# Fitting an antibody Fv to a PadR-family domain

How can antibody loops cover exposed hydrophobic side chains while also satisfying the hydroxyls, backbone groups and charges among them? That is the problem posed by this site on the target, Transcription regulator PadR N-terminal domain-containing protein. All structures and binding outcomes here come from a predictive model, not from measurement.

Target: MHSQMLKGVLEGCILYIISQEEVYGYELSTKLNKYGFTFVSEGSIYPLLLRMQKEKLIEGTLKASSLGPKRKYYHVTDKGLEQLEEFKKSWGMVSTTVNNLLQGE

Starting Fv: VH: QVQLKESGPGLVAPSQSLSITCTVSGFDLDDVNMHWVRQPPGKGLEWLGMMYGNGDTRYNSALKSRLSISKDNSKSQVFLKMNSLQTDDTAMYYCASDTEETLGSLAYWGQGTSVTVSS VL: DIVMTQSPSSLAMSVGQKVTMNCKSSQSVYDLVWDKEWLAWYQQKPGQSPKLLIYFASTRASGVPDRFIGSGSGTDFTLTISSVEAEDLADYFCQQVEEPPHTFGGGTKVEIK

Modelled complex:
């Protein structure tokens, strides 16, 4: 139950980060930790990335990296952008509603 | 039906490089994580490194400077290269993979290929 | 690196006895996102490749007999063979798959008297 909510939120956050700039897996993990997702490990993230790529929400492109040879950078597909917009709407409604309930006891 | 098979040189001289090929059938290399593990004679298992389905690699901390892993999807092959071999690199070398079911746990193993480092 | 410590290093049992072996990790291998313990157990019979027995600390891999029972959480894990058989003569290894390097324990050798 708790993990299903976390996966959905993480997928939305991953879509957002990738929509802002092309990133590869290590950069994505670092960015998530920077925003407070410090409980997320590589074991958490990489299966989500594989699933999102299979669902055609993201795609990888081999590009040169300052850290050495070419790396796969992700970008968001049109389908992924649609899902990102749905996530933004859903999260806005859910977060507002839950916060009102918890604060307005 | 999944099969993994390692192919390597058998005997390598000290200070030379090792190249091992893992030939895979039964799945797409982009769908799984591929790993390399070695086992010196009479000893335990040592994780060498991995390649995630997306192509990102990770290596054993102590061996990182000597290792590289790559793949060729069109041939369904994963490659391990190890530089500057010494006699204590003598071991059985395995390739292995997880599945979507096991998520990182190594469900499939090759038979292994023996590598001896000797002059 | 996460250090995996197995105990005992070896043991010998008669057929039908209960075998218990332990694996400790230097830090938790619990994953909140997937709600799983990133801990695997492998069996390696003499002259053979390792075989996955248990993943997620307690889930038996396909074809693994019910006598193999994985348990534990966080940093402390146990593999139990409820009634050991002659064919269980093997080395047993735990592995964490929480983060690279995906370290193995040193192994437990099970001998049958």
């Amino acid at each position: 139950m708790h993990s299903q909510m976390l996966k959905g939120v993480l997928e939305g956050c991953i879509l957002y980060i990738i929509s802002q700039e092309e990133v590869y897996g290590y950069e994505l993990s670092t960015k998530l930790n920077k925003y407070g997702f410090t409980f997320v490990s590589e074991g958490s993230i990489y299966p989500l990335l594989l699933r999102m790529q299979k669902e055609k929400l993201i795609e990888g492109t081999l590009k040169a990296s300052s850290l050495g040879p070419k790396r796969k950078y992700y970008h968001v597909t049109d389908k992924g952008l649609e899902q990102l917009e749905e996530f933004k709407k859903s999260w806005g409604m859910v977060s507002t509603t839950v916060n009102n309930l918890l604060q307005g006891e | 039906q999944v099969q993994l098979k390692e192919s390597g040189p058998g005997l390598v001289a000290p200070s030379q490089s090792l190249s091992i090929t893992c030939t895979v059938s039964g799945f797409d290399l982009d769908d799984v994580n591929m790993h390399w593990v070695r086992q010196p004679p009479g000893k335990g298992l040592e994780w060498l490194g991995m390649m995630y389905g997306n192509g990102d690699t990770r290596y054993n901390s102590a061996l990182k400077s000597r290792l590289s892993i790559s793949k060729d999807n069109s041939k369904s092959q994963v490659f391990l290269k190890m530089n500057s071999l010494q006699t204590d690199d003598t071991a059985m070398y395995y390739c292995a993979s997880d599945t979507e079911e096991t998520l990182g746990s190594l469900a499939y193993w090759g038979q292994g290929t023996s590598v001896t480092v000797s002059s | 690196d996460i250090v995996m410590t197995q105990s005992p290093s070896s043991l010998a049992m008669s057929v039908g006895q209960k075998v218990t072996m332990n694996c400790k990790s230097s830090q938790s291998v619990y994953d909140l996102v997937w709600d799983k313990e990133w801990l695997a157990w492998y069996q390696q019979k003499p002259g053979q490749s390792p075989k996955l027995l248990i993943y997620f600390a307690s889930t038996r891999a396909s074809g693994v007999p019910d006598r193999f029972i994985g348990s534990g959480s966080g940093t402390d894990f146990t593999l139990t063979i409820s009634s050991v058989e002659a064919e269980d003569l093997a080395d047993y290894f735990c592995q964490q798959v929480e983060e690279p390097p995906h370290t193995f324990g040193g192994g437990t050798k099970v001998e049958i008297k």

Numbering is sequential along each chain. Binder residues carry a VH or VL label, and unlabelled residues belong to the target. Each mutant is built on the best design so far, the incumbent, and compared with it.

## VH R58K and VL L32N

VH Arg58, in CDR-H2, forms a salt bridge with Glu42 and a hydrogen bond to Tyr46, while VL Leu32, in CDR-L1, rests against Leu6 and Phe39. The mutant ranks worse and is dropped. Lysine keeps only the salt bridge, asparagine merely grazes Ser3 and Leu6, and neighbouring contacts to Glu42 and Gly43 disappear. Either edit could be responsible.

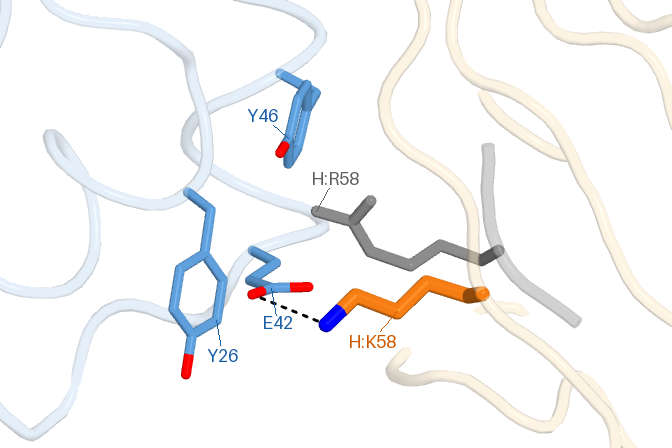
VH R58K beside Tyr26, Glu42 and Tyr46, with the old side chain gray, the new one orange and target residues blue. Dashes in these pictures mark polar contacts in a single prediction; the text counts only contacts that most of the models share.

## VL L32I

The leucine against Leu6 and Phe39 becomes its beta-branched isomer. This is predicted to be neutral, and the incumbent stays. Isoleucine covers the same residues, which probably explains the tie, although VL Glu98 loses a hydrogen bond to Ser41.

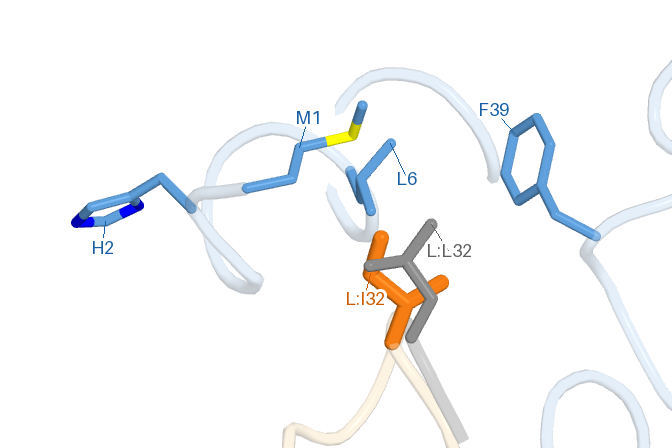
VL L32I near target Leu6 and Phe39.

## VH D56T and VL D31N

VH Asp56 lies against Tyr46 and hydrogen-bonds to it, and VL Asp31 does likewise with Ser44. The calculation disfavors the pair, so both aspartates remain. Asparagine still bonds to Ser44, but threonine hardly reaches Tyr46, and the VL Glu98 backbone bond to Gly43 is lost. The Tyr46 loss is a plausible cause, though not an isolated one.

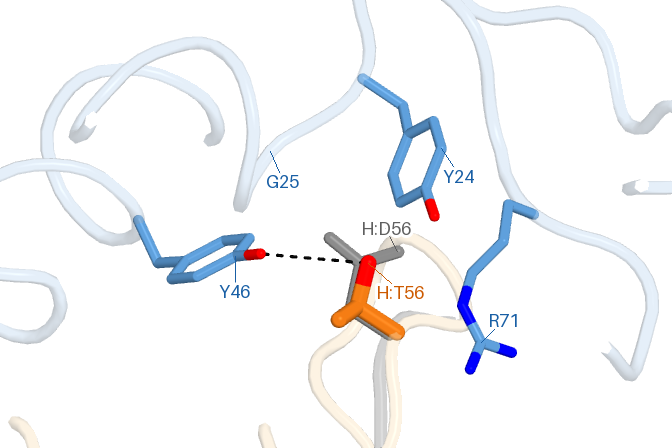
VH D56T among target Tyr24, Gly25, Tyr46 and Arg71.

## VL L32R

A long, charged side chain replaces the leucine touching Leu6 and Phe39. Computed binding goes up, and this mutant becomes the incumbent. Arginine retains Phe39, gives up Leu6 and finds no new partner, so the contacts do not explain the gain.

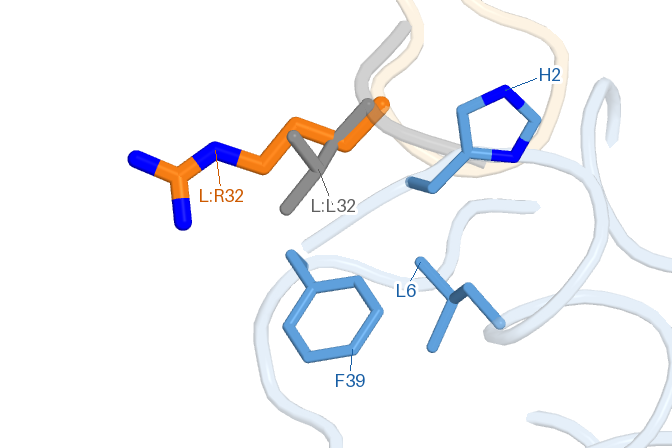
VL L32R with target His2, Leu6 and Phe39.

## VH R58V

The arginine bonded to Glu42 and Tyr46 is shortened to valine. The edit is predicted to destabilize the complex and is discarded. Valine only brushes Glu42, and it seems too small to replace the lost polar bonds with packing.

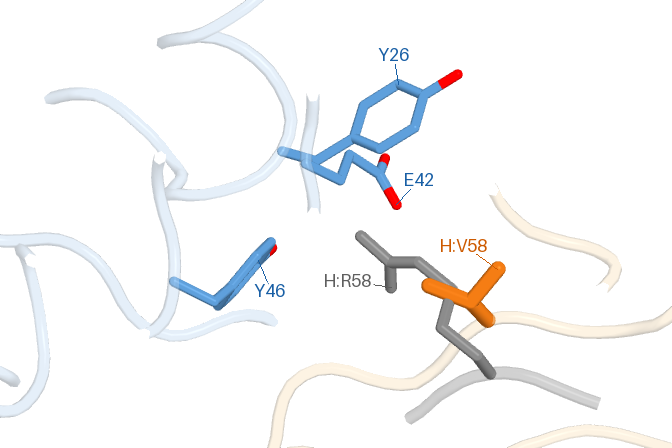
VH R58V facing target Tyr26, Glu42 and Tyr46.

## VL E37N

VL Glu37 sits in CDR-L1 without a consistent target partner. The mutant ranks about level with the incumbent and is not kept. Asparagine has no partner either, suggesting that this charge matters little. Elsewhere, VH Asp56 gains contact with Tyr26 and VL Arg32 leaves Phe39.

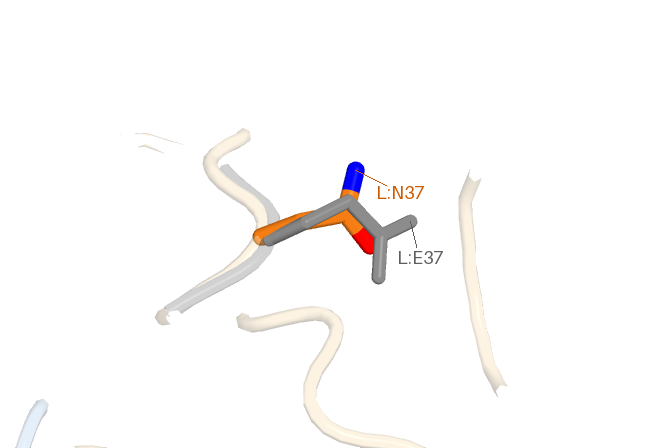
VL E37N, with no target residue near enough to draw.

## VH D56N

The carboxylate that touches and hydrogen-bonds to Tyr46 becomes a neutral amide. Computed binding goes down, so aspartate stays. Asparagine keeps the hydrogen bond and adds one to the Lys72 backbone, but no longer packs against Tyr46. That packing may matter, as may a negative charge near Arg71 and Lys72.

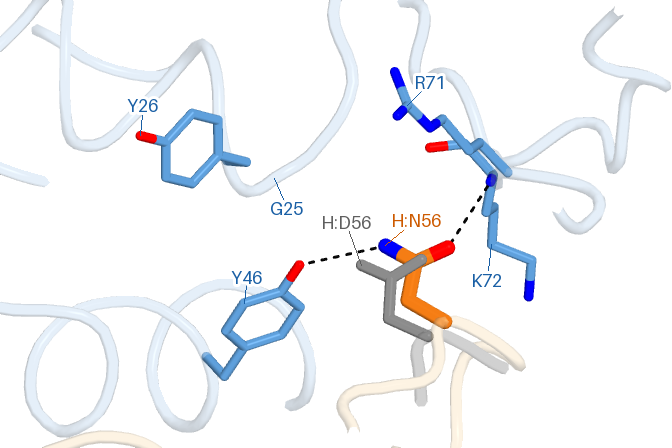
VH D56N amid target Tyr26, Tyr46, Arg71 and Lys72.

## VH G55D

VH Gly55, in CDR-H2, makes no lasting contact with the target. Adding aspartate leaves computed binding essentially unchanged, and the edit is set aside. The short side chain skims Leu62 and Lys72 on the target's strands, apparently too lightly to help.

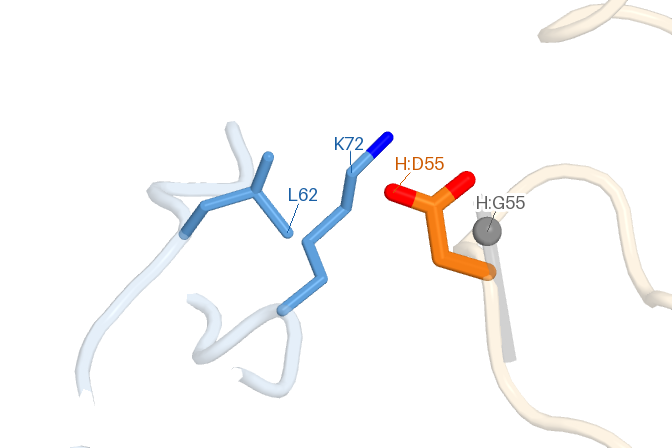
VH G55D next to target Leu62 and Lys72.

## VL R32W

Tryptophan replaces the arginine lying against Phe39. The mutant is disfavored by the calculation, and arginine is retained. The indole makes only glancing contact with Ser3, Leu6 and Phe39, while VL Val33 loses its contact with Phe39. A rigid, bulky ring appears to fit poorly here.

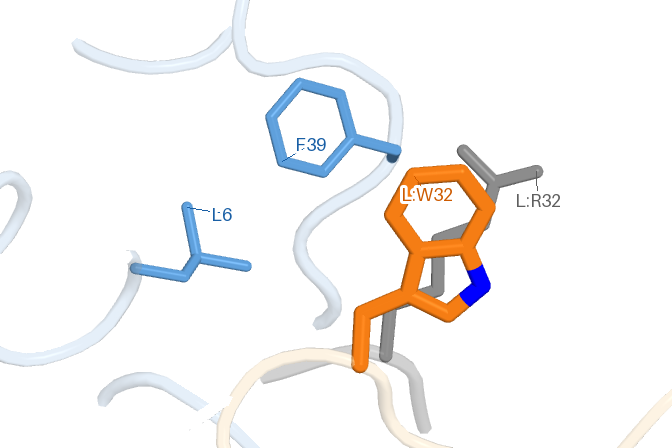
VL R32W beside target Leu6 and Phe39.

## VH R58W and VL W38Y

VH Arg58 bonds to Glu42 and Tyr46, whereas VL Trp38, in CDR-L1, now scarcely reaches Gly43. Together the edits are predicted to stabilize the complex, and both join VL L32R in the incumbent. VH Trp58 lies against Glu42, and VL Tyr38 meets Gly43 and hydrogen-bonds to its backbone. Contacts to Tyr26, Leu50 and Ser41 appear elsewhere, while VH Tyr52 loses its bond to Glu42. The added packing and hydrogen bonding may outweigh the lost salt bridge, but neither edit can be credited alone.

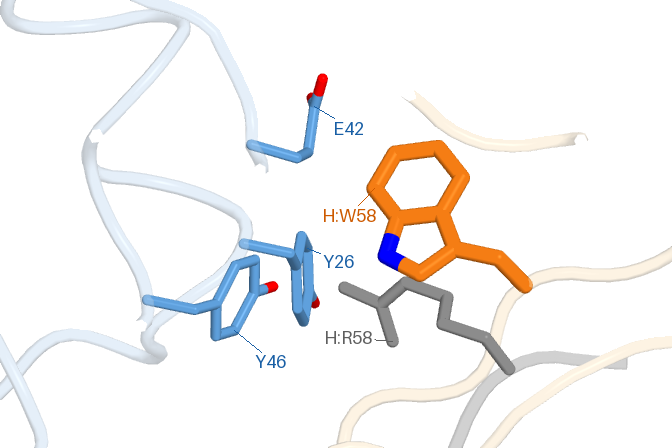
VH R58W with target Tyr26, Glu42 and Tyr46.

## VL V33G

Glycine replaces VL Val33, whose side chain sits against Leu10 and Ser44 and whose backbone bonds to Ser3. The mutant ranks far worse and is dropped. The model cannot place it reliably, so its contacts are unknown. Removing the side chain may leave a gap between the target's helices and loosen CDR-L1.

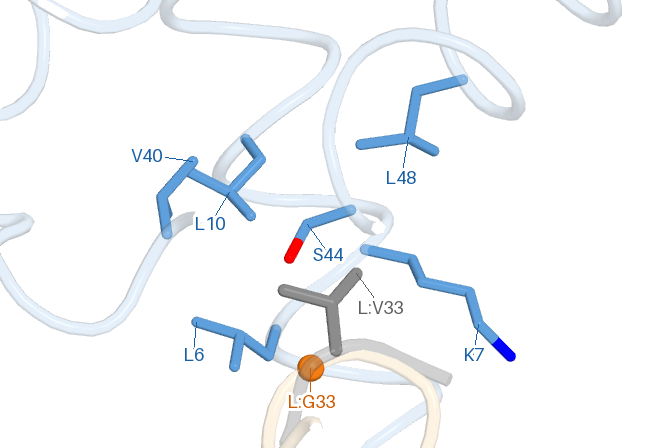
VL V33G laid onto the earlier design's pose, near target Leu6, Lys7, Leu10 and Ser44.

## VH Y52W

The CDR-H2 tyrosine resting on Tyr46 receives a larger ring system. This is predicted to be deleterious, and tyrosine stays. Tryptophan reaches both Glu42 and Tyr46, but VH Asp56 loses its packing with Tyr26, as does VH Glu100 with Leu50. The extra bulk may shift the surrounding interface.

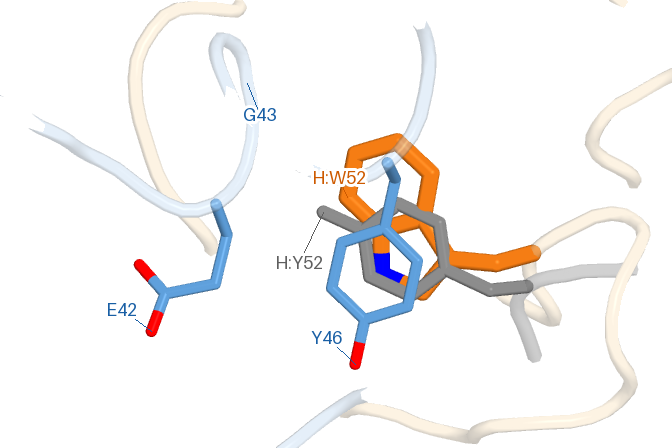
VH Y52W alongside target Glu42, Gly43 and Tyr46.

## VH W58M and VL E98L

VH Trp58 covers Glu42, while VL Glu98, in CDR-L3, bonds to Ser41 through both side chain and backbone, and to the Gly43 backbone. Computed binding falls, and neither edit is kept. Methionine contacts Tyr26 instead of Glu42. Leucine keeps the Gly43 bond and touches Ser41, but neither it nor VL Asp31 now bonds to that serine. The depleted polar network is a likely contributor, though the lost ring may also count.

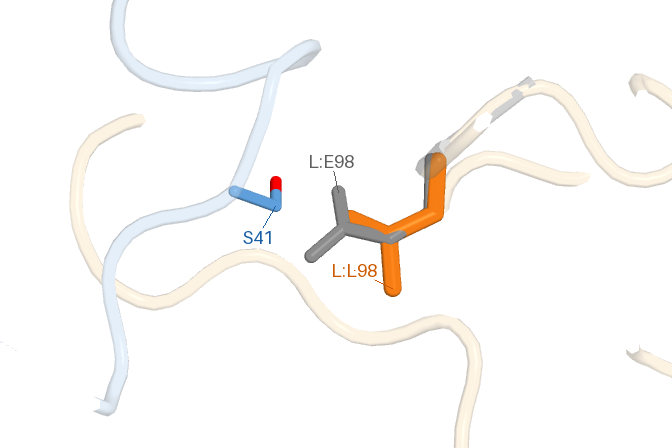
VL E98L beside target Ser41.

## VH D31F and VH D56Q

VH Asp31, in CDR-H1, only grazes Leu50 and Lys54. VH Asp56 nestles against Tyr26 and Tyr46, bonding to the former's backbone and the latter's side chain. The calculation strongly disfavors this mutant, leaving the incumbent in place. Phenylalanine settles on Leu50, but glutamine just brushes Tyr26 and Arg71. Although VH Gly53 gains a backbone bond to Tyr46, VL loses bonds to Ser41 and Gly43. Losing VH Asp56 probably contributes, given VH D56N, but the large drop belongs to the pair.

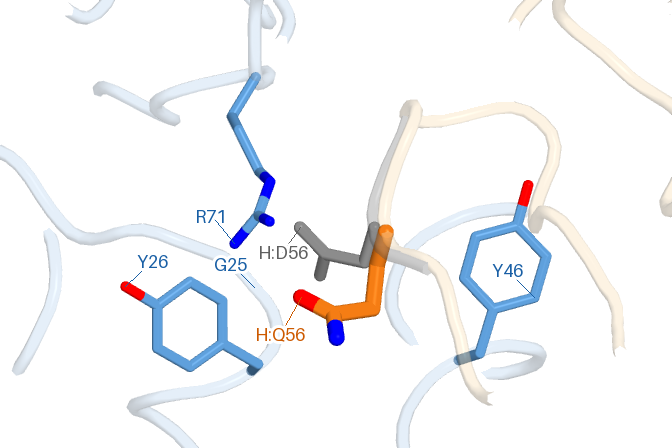
VH D56Q among target Gly25, Tyr26, Tyr46 and Arg71.

## VL R32W in the presence of VH R58W and VL W38Y

VL Arg32 still leans on Phe39 when tryptophan replaces it in this newer background. The mutant ranks worse and is discarded. The ring skims Met1, Ser3, Leu6 and Phe39, and VL Val33 trades its Ser3 bond for contact with Lys7 and Val40. VH Asp56 gains a bond to the Gly25 backbone, but a poorly seated indole again seems to dominate.

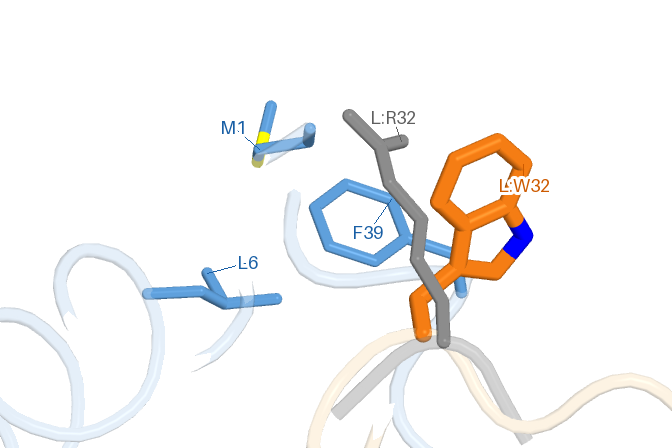
VL R32W near target Met1, Leu6 and Phe39.

## VH G55Y

An aromatic side chain is added at VH Gly55, which still has no regular partner. The edit is predicted to be beneficial and enters the incumbent. Tyrosine lies against Leu62 and Lys70, plausibly covering surface that aspartate could not. VL Val33 gains Leu6, while packing lapses between VH Asp56 and Tyr26 and between VL Arg32 and Phe39.

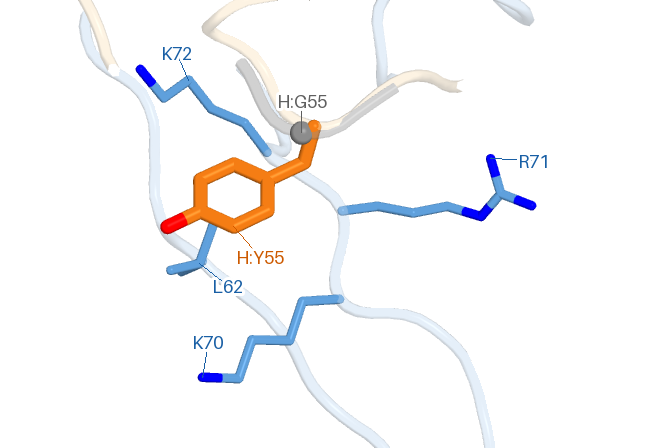
VH G55Y with target Leu62, Lys70, Arg71 and Lys72.

## VH Y52T and VL V33W

VH Tyr52 rests on Tyr46, and VL Val33 is surrounded by Leu6, Lys7, Leu10 and Ser44. Computed binding drops sharply, and the incumbent stands. No dependable pose emerges. Threonine may leave Tyr46 uncovered, or tryptophan may overfill the valine's space, but the effects cannot be separated.

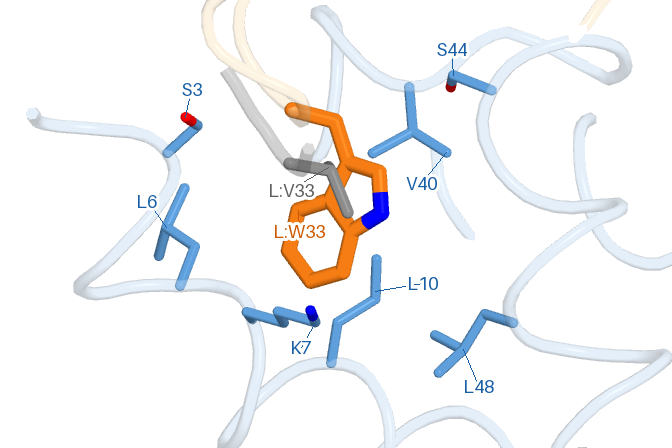
VL V33W among target Leu6, Lys7, Leu10, Val40 and Ser44.

## The design with VH G55Y, VH R58W, VL L32R and VL W38Y

This incumbent is the best design overall. It ranks far better than the starting Fv, and its interface is predicted with confidence.

Final Fv: VH: QVQLKESGPGLVAPSQSLSITCTVSGFDLDDVNMHWVRQPPGKGLEWLGMMYGNYDTWYNSALKSRLSISKDNSKSQVFLKMNSLQTDDTAMYYCASDTEETLGSLAYWGQGTSVTVSS VL: DIVMTQSPSSLAMSVGQKVTMNCKSSQSVYDRVWDKEYLAWYQQKPGQSPKLLIYFASTRASGVPDRFIGSGSGTDFTLTISSVEAEDLADYFCQQVEEPPHTFGGGTKVEIK

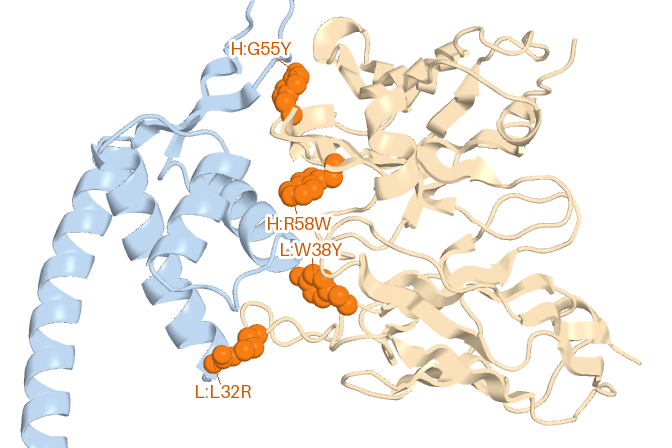
The whole final complex, with the target pale blue, the binder pale orange and side chains that differ from the start as orange spheres.

In VH, the predictions favor aromatic residues around a short acid. VH Asp56 bonds to Tyr46 and the Tyr26 backbone, and even asparagine is disfavored there. VH Tyr52 covers Tyr46, VH Tyr55 reaches Leu62 and Lys70, and VH Trp58 spans Tyr26 and Glu42, although its predicted benefit appears only together with VL Tyr38.

In VL, they favor compact, hydrophobic VL Val33 between the helices, with hydrogen-bonding partners for Ser41, Gly43 and Ser44 supplied by VL Asp31, VL Tyr38 and VL Glu98. Arginine is preferred at VL 32, for reasons the contacts leave open.

Other modelled contacts have no isolated test: VL Trp34 against Lys7, Pro47 and Leu48, VH Leu103 on Pro47, VH Asn54 bonding to Lys72 and Tyr74, and salt bridges from VH Asp31 and VH Glu100 to Lys54.

The predictions argue against glycine at VL 33, tryptophan at VL 32 or VH 52, valine at VH 58, and giving up the aspartate at VH 56. Tryptophan at VL 33 and leucine at VL 98 also warrant caution, though that evidence comes only from paired edits.